# Fitting an antibody to a proline-rich patch of a pyruvate dehydrogenase subunit

How does an antibody hold a surface where prolines and aliphatic side chains lie beside a histidine and acidic residues? It has to cover the nonpolar parts while leaving each polar group with either a partner or access to water. That is the problem posed by this site on the dihydrolipoyllysine-residue acetyltransferase component of the pyruvate dehydrogenase complex from Betaproteobacteria.

Target sequence: MMSEIVEVKLPKTPPCWDTCGNCATDELTVAEVLVSPGQEVKHGDALMVLETNKVGLEIPSPESGTVLEVLVQDGDLLDPEQVIVRIEVQ

Starting antibody Fv: VH: EVQLQQSGAELVKPGASVKLSCTASGFTFLELDIHWVKQRPEKGLEWIGRIEIFYQQIKYDPKFQDKATITADTSSNTAYLQLSSLTSEDTAVYYCAGQTYDNLVYWGQGTTLTVSS VL: DIQMTQSPASLSASVGETVTITCRASGNIDNELAWYQQKQGKSPQLLVYNADILADGVPSRFSGSGSGTQYSLKINSLQPEDFGSYYCQHTDVDSWTFGGGTKLEIK

Predicted complex (target, then binder):
Amino acid sequence: MMSEIVEVKLPKTPPCWDTCGNCATDELTVAEVLVSPGQEVKHGDALMVLETNKVGLEIPSPESGTVLEVLVQDGDLLDPEQVIVRIEVQ
Amino acid sequence: EVQLQQSGAELVKPGASVKLSCTASGFTFLELDIHWVKQRPEKGLEWIGRIEIFYQQIKYDPKFQDKATITADTSSNTAYLQLSSLTSEDTAVYYCAGQTYDNLVYWGQGTTLTVSS
Amino acid sequence: DIQMTQSPASLSASVGETVTITCRASGNIDNELAWYQQKQGKSPQLLVYNADILADGVPSRFSGSGSGTQYSLKINSLQPEDFGSYYCQHTDVDSWTFGGGTKLEIK
């Protein structure tokens, strides 16, 4: 049995462009962390909700696995390409 | 509700390349995994690969890794399949299929590719 | 690397009969399995996902069952519109693997 650790980072381009068609957000703030270390997640499960100046944005898990670390908390201002969650994939 | 519209039939010569498109309508494109599937006449369904749209992570079946290039453009809700160095073995119907996080799958109508000299 | 073995490859049946198509995975796929119907000249249509959940709009005469490595699609009381090809599929998000298909023909 081999496992792999996946680091979840925000995409360089904010995802809100597909929902609003015009997104000018420079700031992403964590509205709510939805997972904890040790939690099992499936591909697509919401890891957290971010708040932009226009919409709340759910961040999906890129893989199925076990959450190892949550590197942010509610209210944090996120840096570009910051690692926010680590997931162990079997 | 996801609907997938594929580009029209293609007739191409051996050795050329072709780029097929798959446009999603609706506001769920970022939540889709877009898969590409090949079906030759009298053959079953062959998975080519997929792109997870949110992170644009791409995976291929090893058989297609040197044949296919999958991309997507989130501004136009369109995924692409490029096939290179075409031969008669590439003659097939190519489907795009969108998979939701709930494992629902929606299929495009298919694009017929004919490789003929 | 999961392989899907679907049987039978072809099946002849009459309207009103009940048929069962089976699919075996080379390893445990934990109910990550779908069934599709494909009519000639059309794209595949989802019938069942997650092994036993009927897709919206699919008649209740269709049912999926199984676990682990063994899965089945059952069609009760066949109707004329049920003839066509059927495929099972391992629906892993990282890769898809299809069974070889079953051609269901009217007798």

Nothing here is measured: all structures and effects on binding are computed predictions. Residues are numbered sequentially along each chain, without an antibody numbering scheme.

In the starting model, heavy Phe54 and Tyr55 cover a nonpolar patch around target Pro60, with heavy Tyr101 alongside. Heavy Asp33, heavy Glu52 and light Val93 meet target His43. Each candidate is compared with the parent sequence, meaning the best design so far.

## 1. Heavy D102G/L104R

Q: Is heavy D102G/L104R predicted to strengthen or weaken binding?

A: It is predicted to weaken it. Neither original CDR-H3 residue touches the target consistently, and the candidate cannot be placed reliably, so contacts do not explain the loss. The two changes cannot be judged separately, and both are dropped.

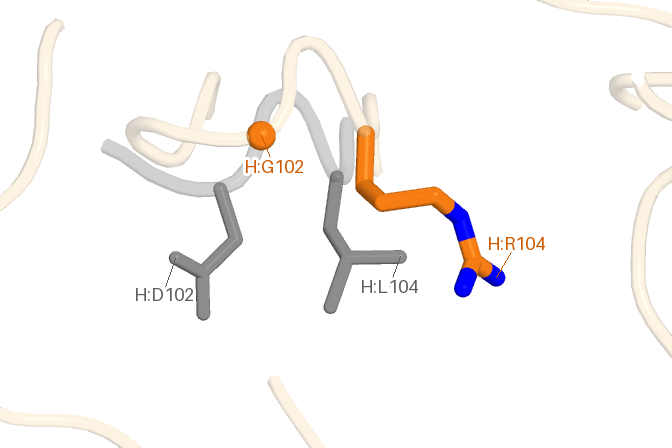
Heavy D102G/L104R, with old side chains gray and new ones orange; target residues, blue in close-ups, are too distant to appear here. These views use one predicted model apiece and draw its polar contacts as dashes; some don't hold up in repeat predictions, and the text doesn't count them.

## 2. Heavy K59D

Q: Which better describes heavy K59D: a stronger binder than the parent sequence, or a weaker one?

A: A weaker one, by prediction. Heavy Lys59 in CDR-H2 grazes target Glu63, while the aspartate candidate has no dependable modelled position. Replacing a positive charge with a negative one near that glutamate may cause repulsion. Lysine stays.

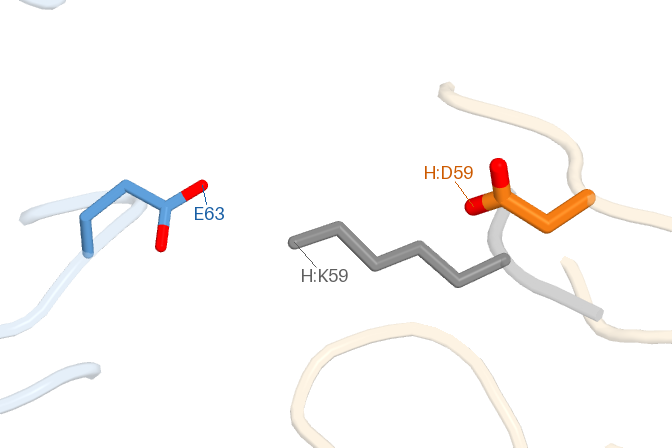
Heavy K59D beside target Glu63.

## 3. Heavy Y101I

Q: Is heavy Y101I harmful or helpful?

A: Harmful, the prediction suggests. Heavy Tyr101 in CDR-H3 rests against target Gly44 and Pro60, and with isoleucine the arrangement of the complex becomes uncertain. A side chain that branches next to the backbone may fit poorly here. Tyrosine is retained.

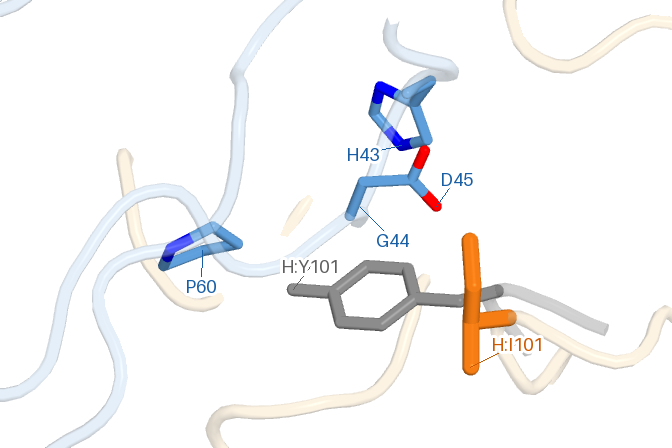
Heavy Y101I with target His43, Gly44, Asp45 and Pro60.

## 4. Heavy L30H/D33G

Q: How would you rate heavy L30H/D33G: helps, hurts, or neutral?

A: It hurts predicted binding. In the parent's CDR-H1, heavy Leu30 lies against target Pro15 and heavy Asp33 hydrogen-bonds to target His43. The candidate finds no convincing placement. It makes one side chain more polar and removes the other, so either change could be responsible. Neither is kept.

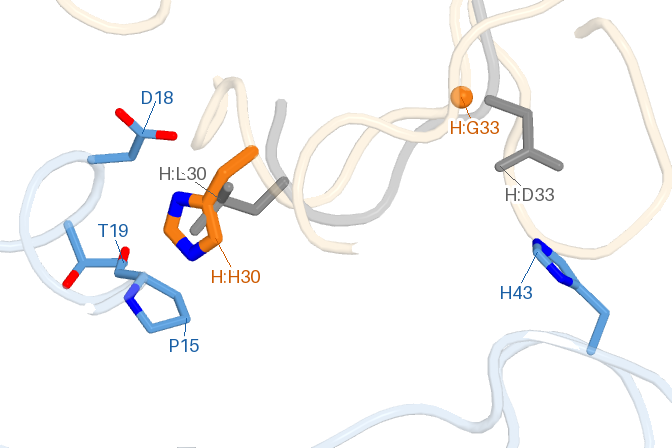
Heavy L30H/D33G laid onto the parent's pose, with target Pro15, Asp18, Thr19 and His43.

## 5. Heavy E31Q

Q: Would you say heavy E31Q binds more tightly or more loosely than the parent sequence?

A: More tightly, as computed. Heavy Glu31 in CDR-H1 has no lasting target contact, whereas glutamine just brushes target Glu58. The amide keeps a similar shape without the negative charge, which plausibly eases repulsion. Although heavy Phe54 loses its contact with target Pro15, this candidate becomes the parent sequence.

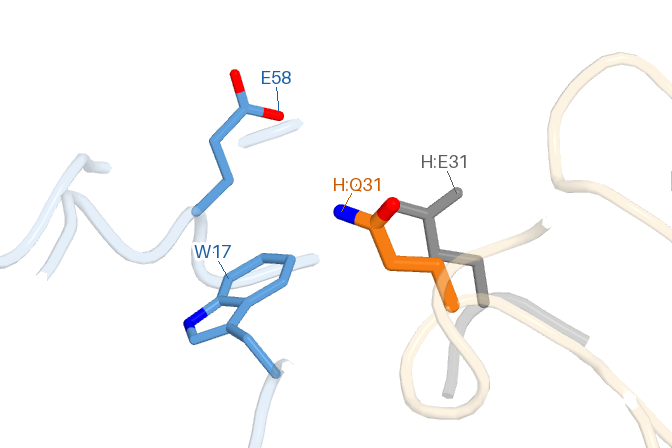
Heavy E31Q with target Trp17 and Glu58.

## 6. Heavy Y101L

Q: Does heavy Y101L bind more tightly than the parent sequence?

A: No, it is predicted to bind about as tightly. Heavy Tyr101 now touches target His43, Gly44 and Pro60, and leucine keeps only Pro60. The antibody shifts and heavy Gln31 comes against target Leu57, which may compensate. The parent sequence stands.

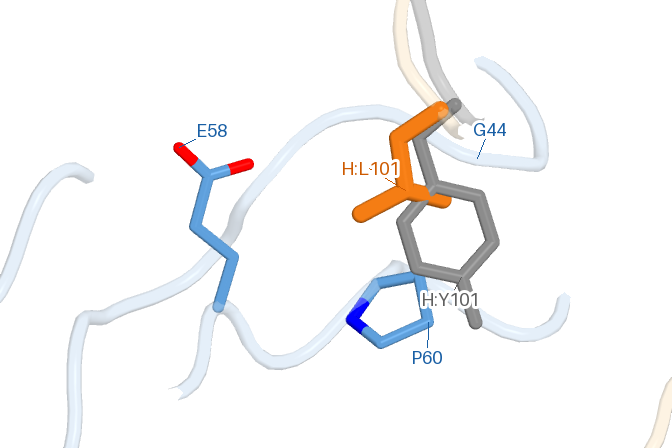
Heavy Y101L, with the old binder laid onto the new pose, near target Gly44, Glu58 and Pro60.

## 7. Light V93Y

Q: Is light V93Y predicted to strengthen or weaken binding?

A: It is predicted to strengthen it. Light Val93 in CDR-L3 sits against target His43. Tyrosine preserves that contact and adds a hydrogen bond to target Glu63, so its longer reach and polar tip probably account for the gain. The change joins heavy E31Q in the parent sequence.

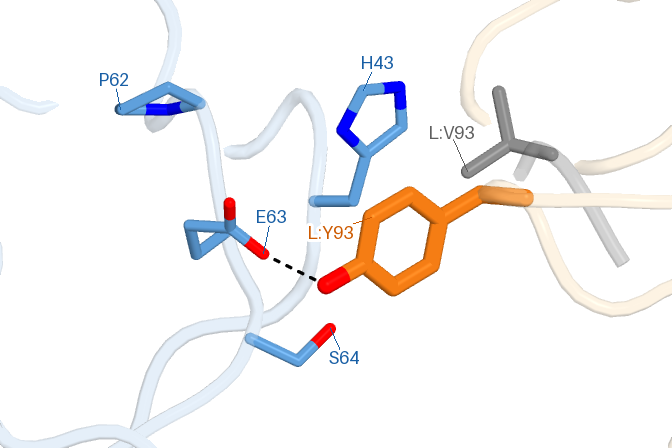
Light V93Y with target His43, Pro62, Glu63 and Ser64.

## 8. Heavy L30I

Q: Is heavy L30I better described as a stronger or a weaker binder than the parent sequence?

A: A weaker one, in the model. Heavy Leu30 now leans on target Trp17, as does isoleucine. Elsewhere, target His43 trades its hydrogen bond with heavy Asp33 for one with heavy Glu52. Moving the side chain's branch point may disturb CDR-H1 enough to cause this exchange. Leucine stays.

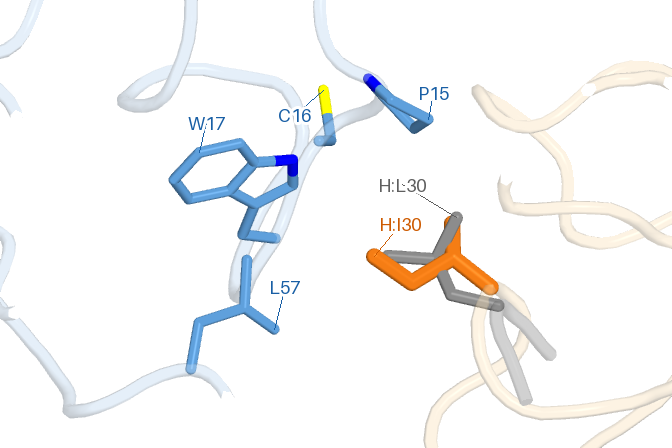
Heavy L30I with target Pro15, Cys16, Trp17 and Leu57.

## 9. Heavy Y101K

Q: Is heavy Y101K harmful or helpful?

A: Apparently neither, as predicted binding hardly moves. Lysine keeps tyrosine's contact with target Gly44, gives up His43 and Pro60, and forms a salt bridge with target Glu58. The charge pairing may offset the lost ring contacts. The change is not adopted.

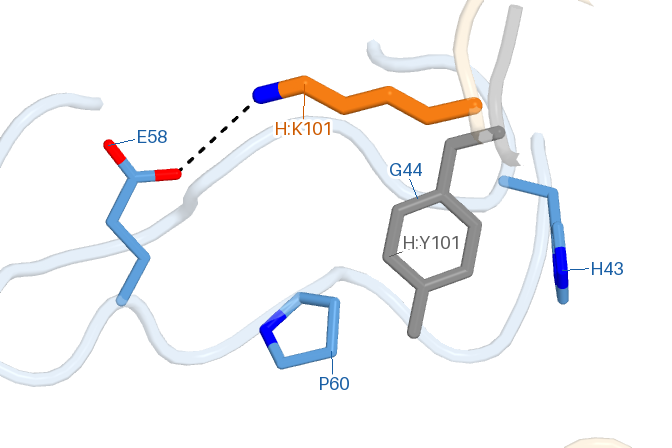
Heavy Y101K with target His43, Gly44, Glu58 and Pro60.

## 10. Heavy Y55E

Q: How does heavy Y55E rate: helps, hurts, or neutral?

A: It hurts predicted binding severely. Heavy Tyr55 in CDR-H2 covers target Val8, Pro60 and Pro62 and hydrogen-bonds to the Pro60 backbone. With glutamate, no trustworthy complex emerges. A carboxylate is costly to strip of water and probably suits this nonpolar patch poorly. Tyrosine remains.

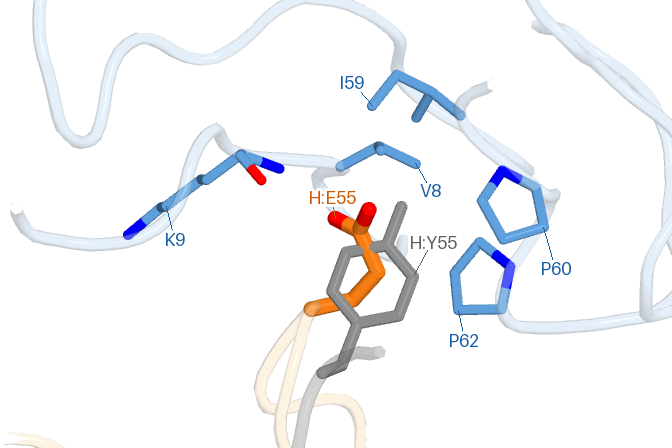
Heavy Y55E with target Val8, Lys9, Ile59, Pro60 and Pro62.

## 11. Light Y93N

Q: Can you tell whether light Y93N binds more tightly or more loosely than the parent sequence?

A: More loosely, according to the model. Asparagine still touches target His43 but loses tyrosine's hydrogen bond to target Glu63, presumably because it is too short. Light Asp94 also ends up near that glutamate, bringing like charges together. The change is discarded.

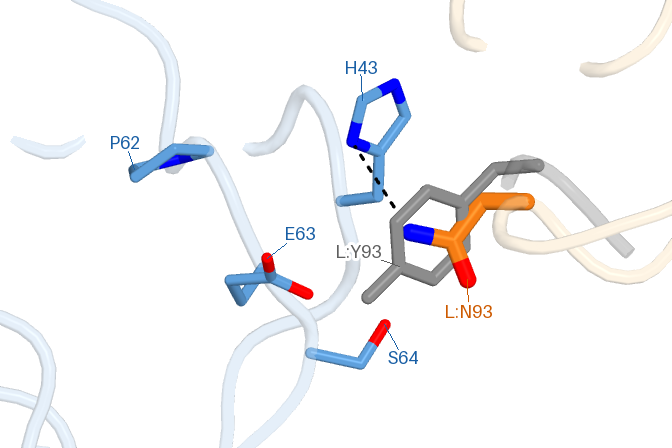
Light Y93N with target His43, Pro62, Glu63 and Ser64.

## 12. Heavy Y55I

Q: Does heavy Y55I bind more tightly than the parent sequence?

A: No, it is predicted to bind far less tightly. Tyrosine spans target Val8, Pro60 and Pro62, while the isoleucine candidate cannot be positioned with any certainty. Hydrophobicity alone seems insufficient, since isoleucine offers neither the flat ring nor a hydroxyl for the target backbone. The parent sequence is unchanged.

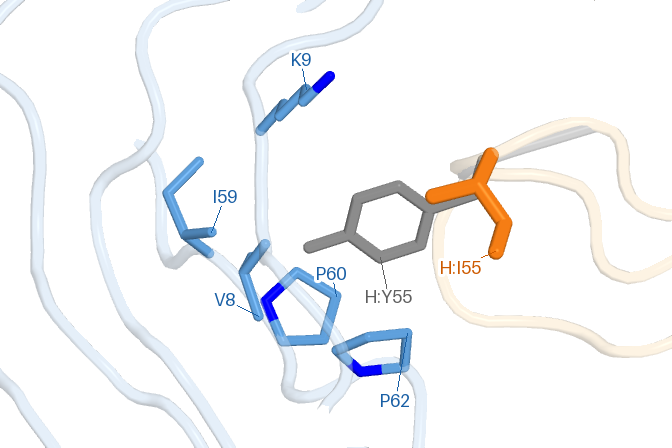
Heavy Y55I laid onto the parent's pose, with target Val8, Ile59, Pro60 and Pro62.

## 13. Heavy Y101N

Q: Is heavy Y101N predicted to strengthen or weaken binding?

A: Neither; predicted binding stays about the same. Asparagine loses tyrosine's contacts with target His43 and Pro60, but stays against target Gly44 and hydrogen-bonds to its backbone. Heavy Phe54 also loses a contact with target Trp17. The new bond may balance these losses, and tyrosine is kept.

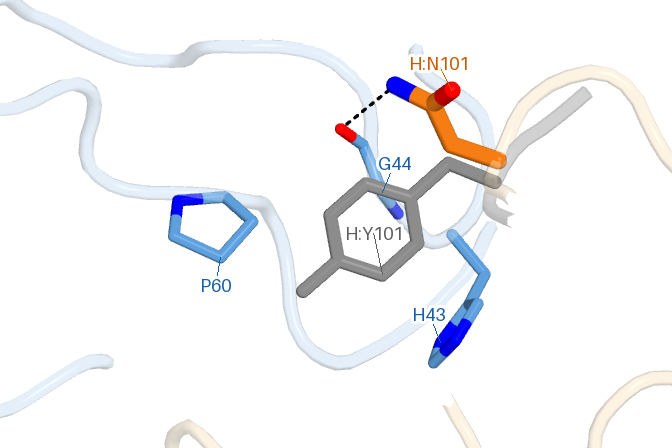
Heavy Y101N with target His43, Gly44 and Pro60.

## 14. Heavy Y101R

Q: Which describes heavy Y101R: a stronger binder than the parent sequence, or a weaker one?

A: Neither; its computed binding is roughly equivalent. Of tyrosine's partners, target His43, Gly44 and Pro60, arginine keeps only Gly44, adding a hydrogen bond to its backbone. Glycine leaves the backbone accessible, which may let quite different side chains find a contact. The parent sequence stands.

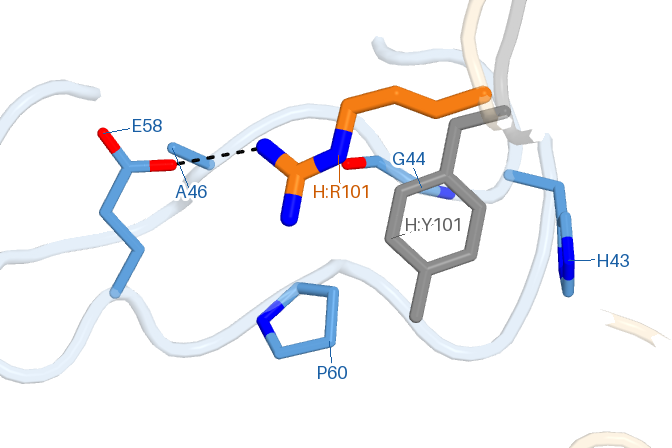
Heavy Y101R with target His43, Gly44, Ala46, Glu58 and Pro60.

## 15. Heavy E52F/light E32D

Q: Is heavy E52F/light E32D harmful or helpful?

A: Helpful, the prediction suggests. Heavy Glu52 in CDR-H2 only skims target His43, whereas phenylalanine settles against target His43, Pro60 and Pro62. Light position 32, in CDR-L1, has no consistent target contact before or after. The ring's broader coverage is a plausible explanation, but neither change is tested alone, so neither can take the credit.

The predicted gain comes despite several costs. Heavy Phe54 leaves target Trp17, heavy Tyr101 leaves target His43, and light Tyr93 loses its hydrogen bond to target Glu63, which now lies near the like charge of light Asp94. Both changes enter the parent sequence.

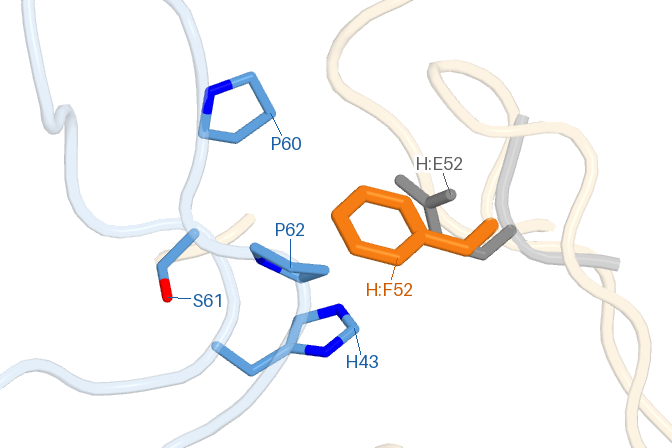
Heavy E52F with target His43, Pro60, Ser61 and Pro62.

## 16. Heavy Y55V

Q: How would you rate heavy Y55V: helps, hurts, or neutral?

A: It greatly hurts predicted binding. Heavy Tyr55 still lies across target Pro60 and Pro62 and bonds to the Pro60 backbone, while the valine candidate yields no reliable arrangement. Valine cannot make that side-chain hydrogen bond and is probably too small to span the prolines. Tyrosine stays.

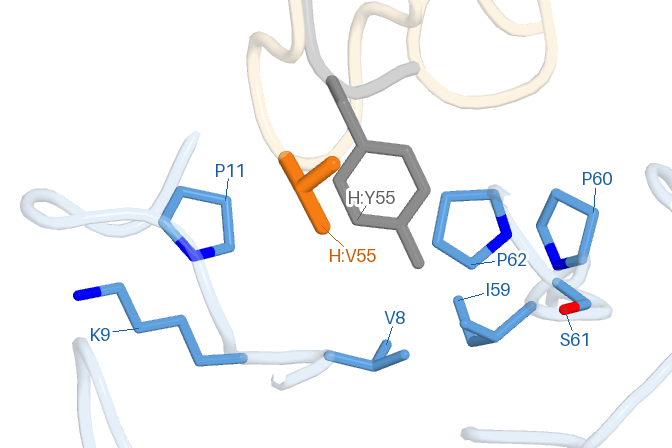
Heavy Y55V with target Val8, Pro11, Ile59, Pro60 and Pro62.

## 17. Light Y93T

Q: Would you expect light Y93T to bind more tightly or more loosely than the parent sequence?

A: Neither; it is predicted to bind about as well. Both side chains rest on target His43. In this parent, tyrosine already lacks its bond to target Glu63, which may be why shortening it costs little here although asparagine fares worse in the earlier parent. Tyrosine is retained.

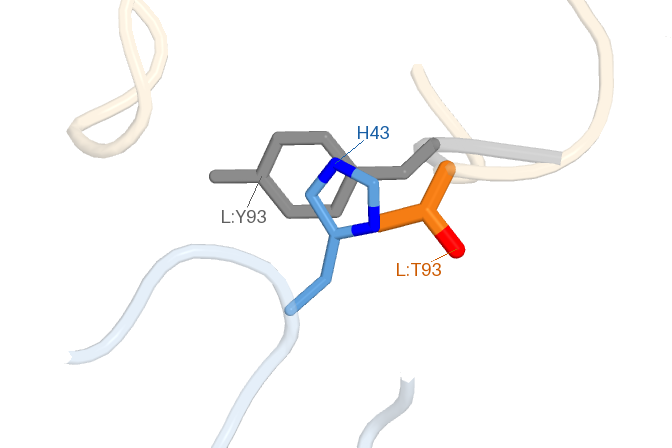
Light Y93T beside target His43.

## The resulting design

The best design overall is candidate 15, which carries heavy E31Q/E52F and light E32D/V93Y. It is predicted to bind far better than the starting antibody, and its interface is modelled with confidence.

Final sequence: VH: EVQLQQSGAELVKPGASVKLSCTASGFTFLQLDIHWVKQRPEKGLEWIGRIFIFYQQIKYDPKFQDKATITADTSSNTAYLQLSSLTSEDTAVYYCAGQTYDNLVYWGQGTTLTVSS VL: DIQMTQSPASLSASVGETVTITCRASGNIDNDLAWYQQKQGKSPQLLVYNADILADGVPSRFSGSGSGTQYSLKINSLQPEDFGSYYCQHTDYDSWTFGGGTKLEIK

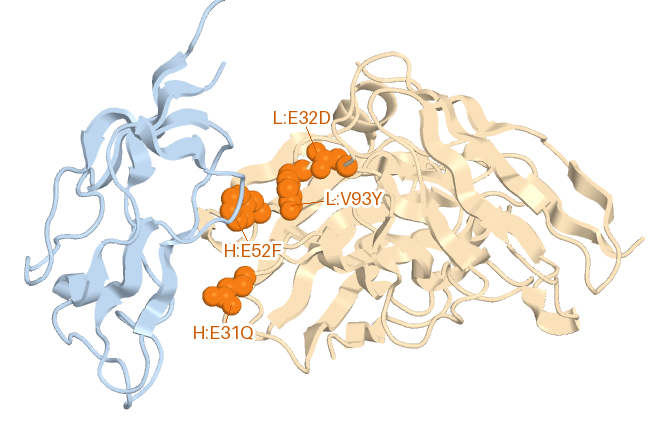
The whole final complex, with the target pale blue, the binder pale orange and side chains that differ from the start as orange spheres.

## What this target wants from a binder

The predictions favor an aromatic CDR-H2 over the target's prolines. Heavy Tyr55 is the clearest requirement, combining contact with target Pro60 and Pro62 with a backbone hydrogen bond. Heavy Phe54, which is never varied, covers target Pro11, Ile59 and Pro60. Heavy Phe52 reaches from target Pro60 and Pro62 to His43, though its benefit is seen only together with light Asp32.

Around this core, the favored design has heavy Asp33 hydrogen-bonded to target His43, leucine at heavy 30 against target Pro15, and neutral glutamine at heavy 31. At light 93, also beside target His43, tyrosine is preferred to valine or asparagine when it reaches target Glu63, while threonine does about as well in the final setting. Heavy 101 is tolerant, with leucine, lysine, asparagine and arginine each roughly matching tyrosine. Only isoleucine, tried in the starting antibody, does worse there.

Above all, the predictions argue against replacing heavy Tyr55 with an acidic or aliphatic residue. They also disfavor acids at heavy 31 and 59, near target Glu58 and Glu63, isoleucine at heavy 30, and the paired heavy changes L30H/D33G and D102G/L104R.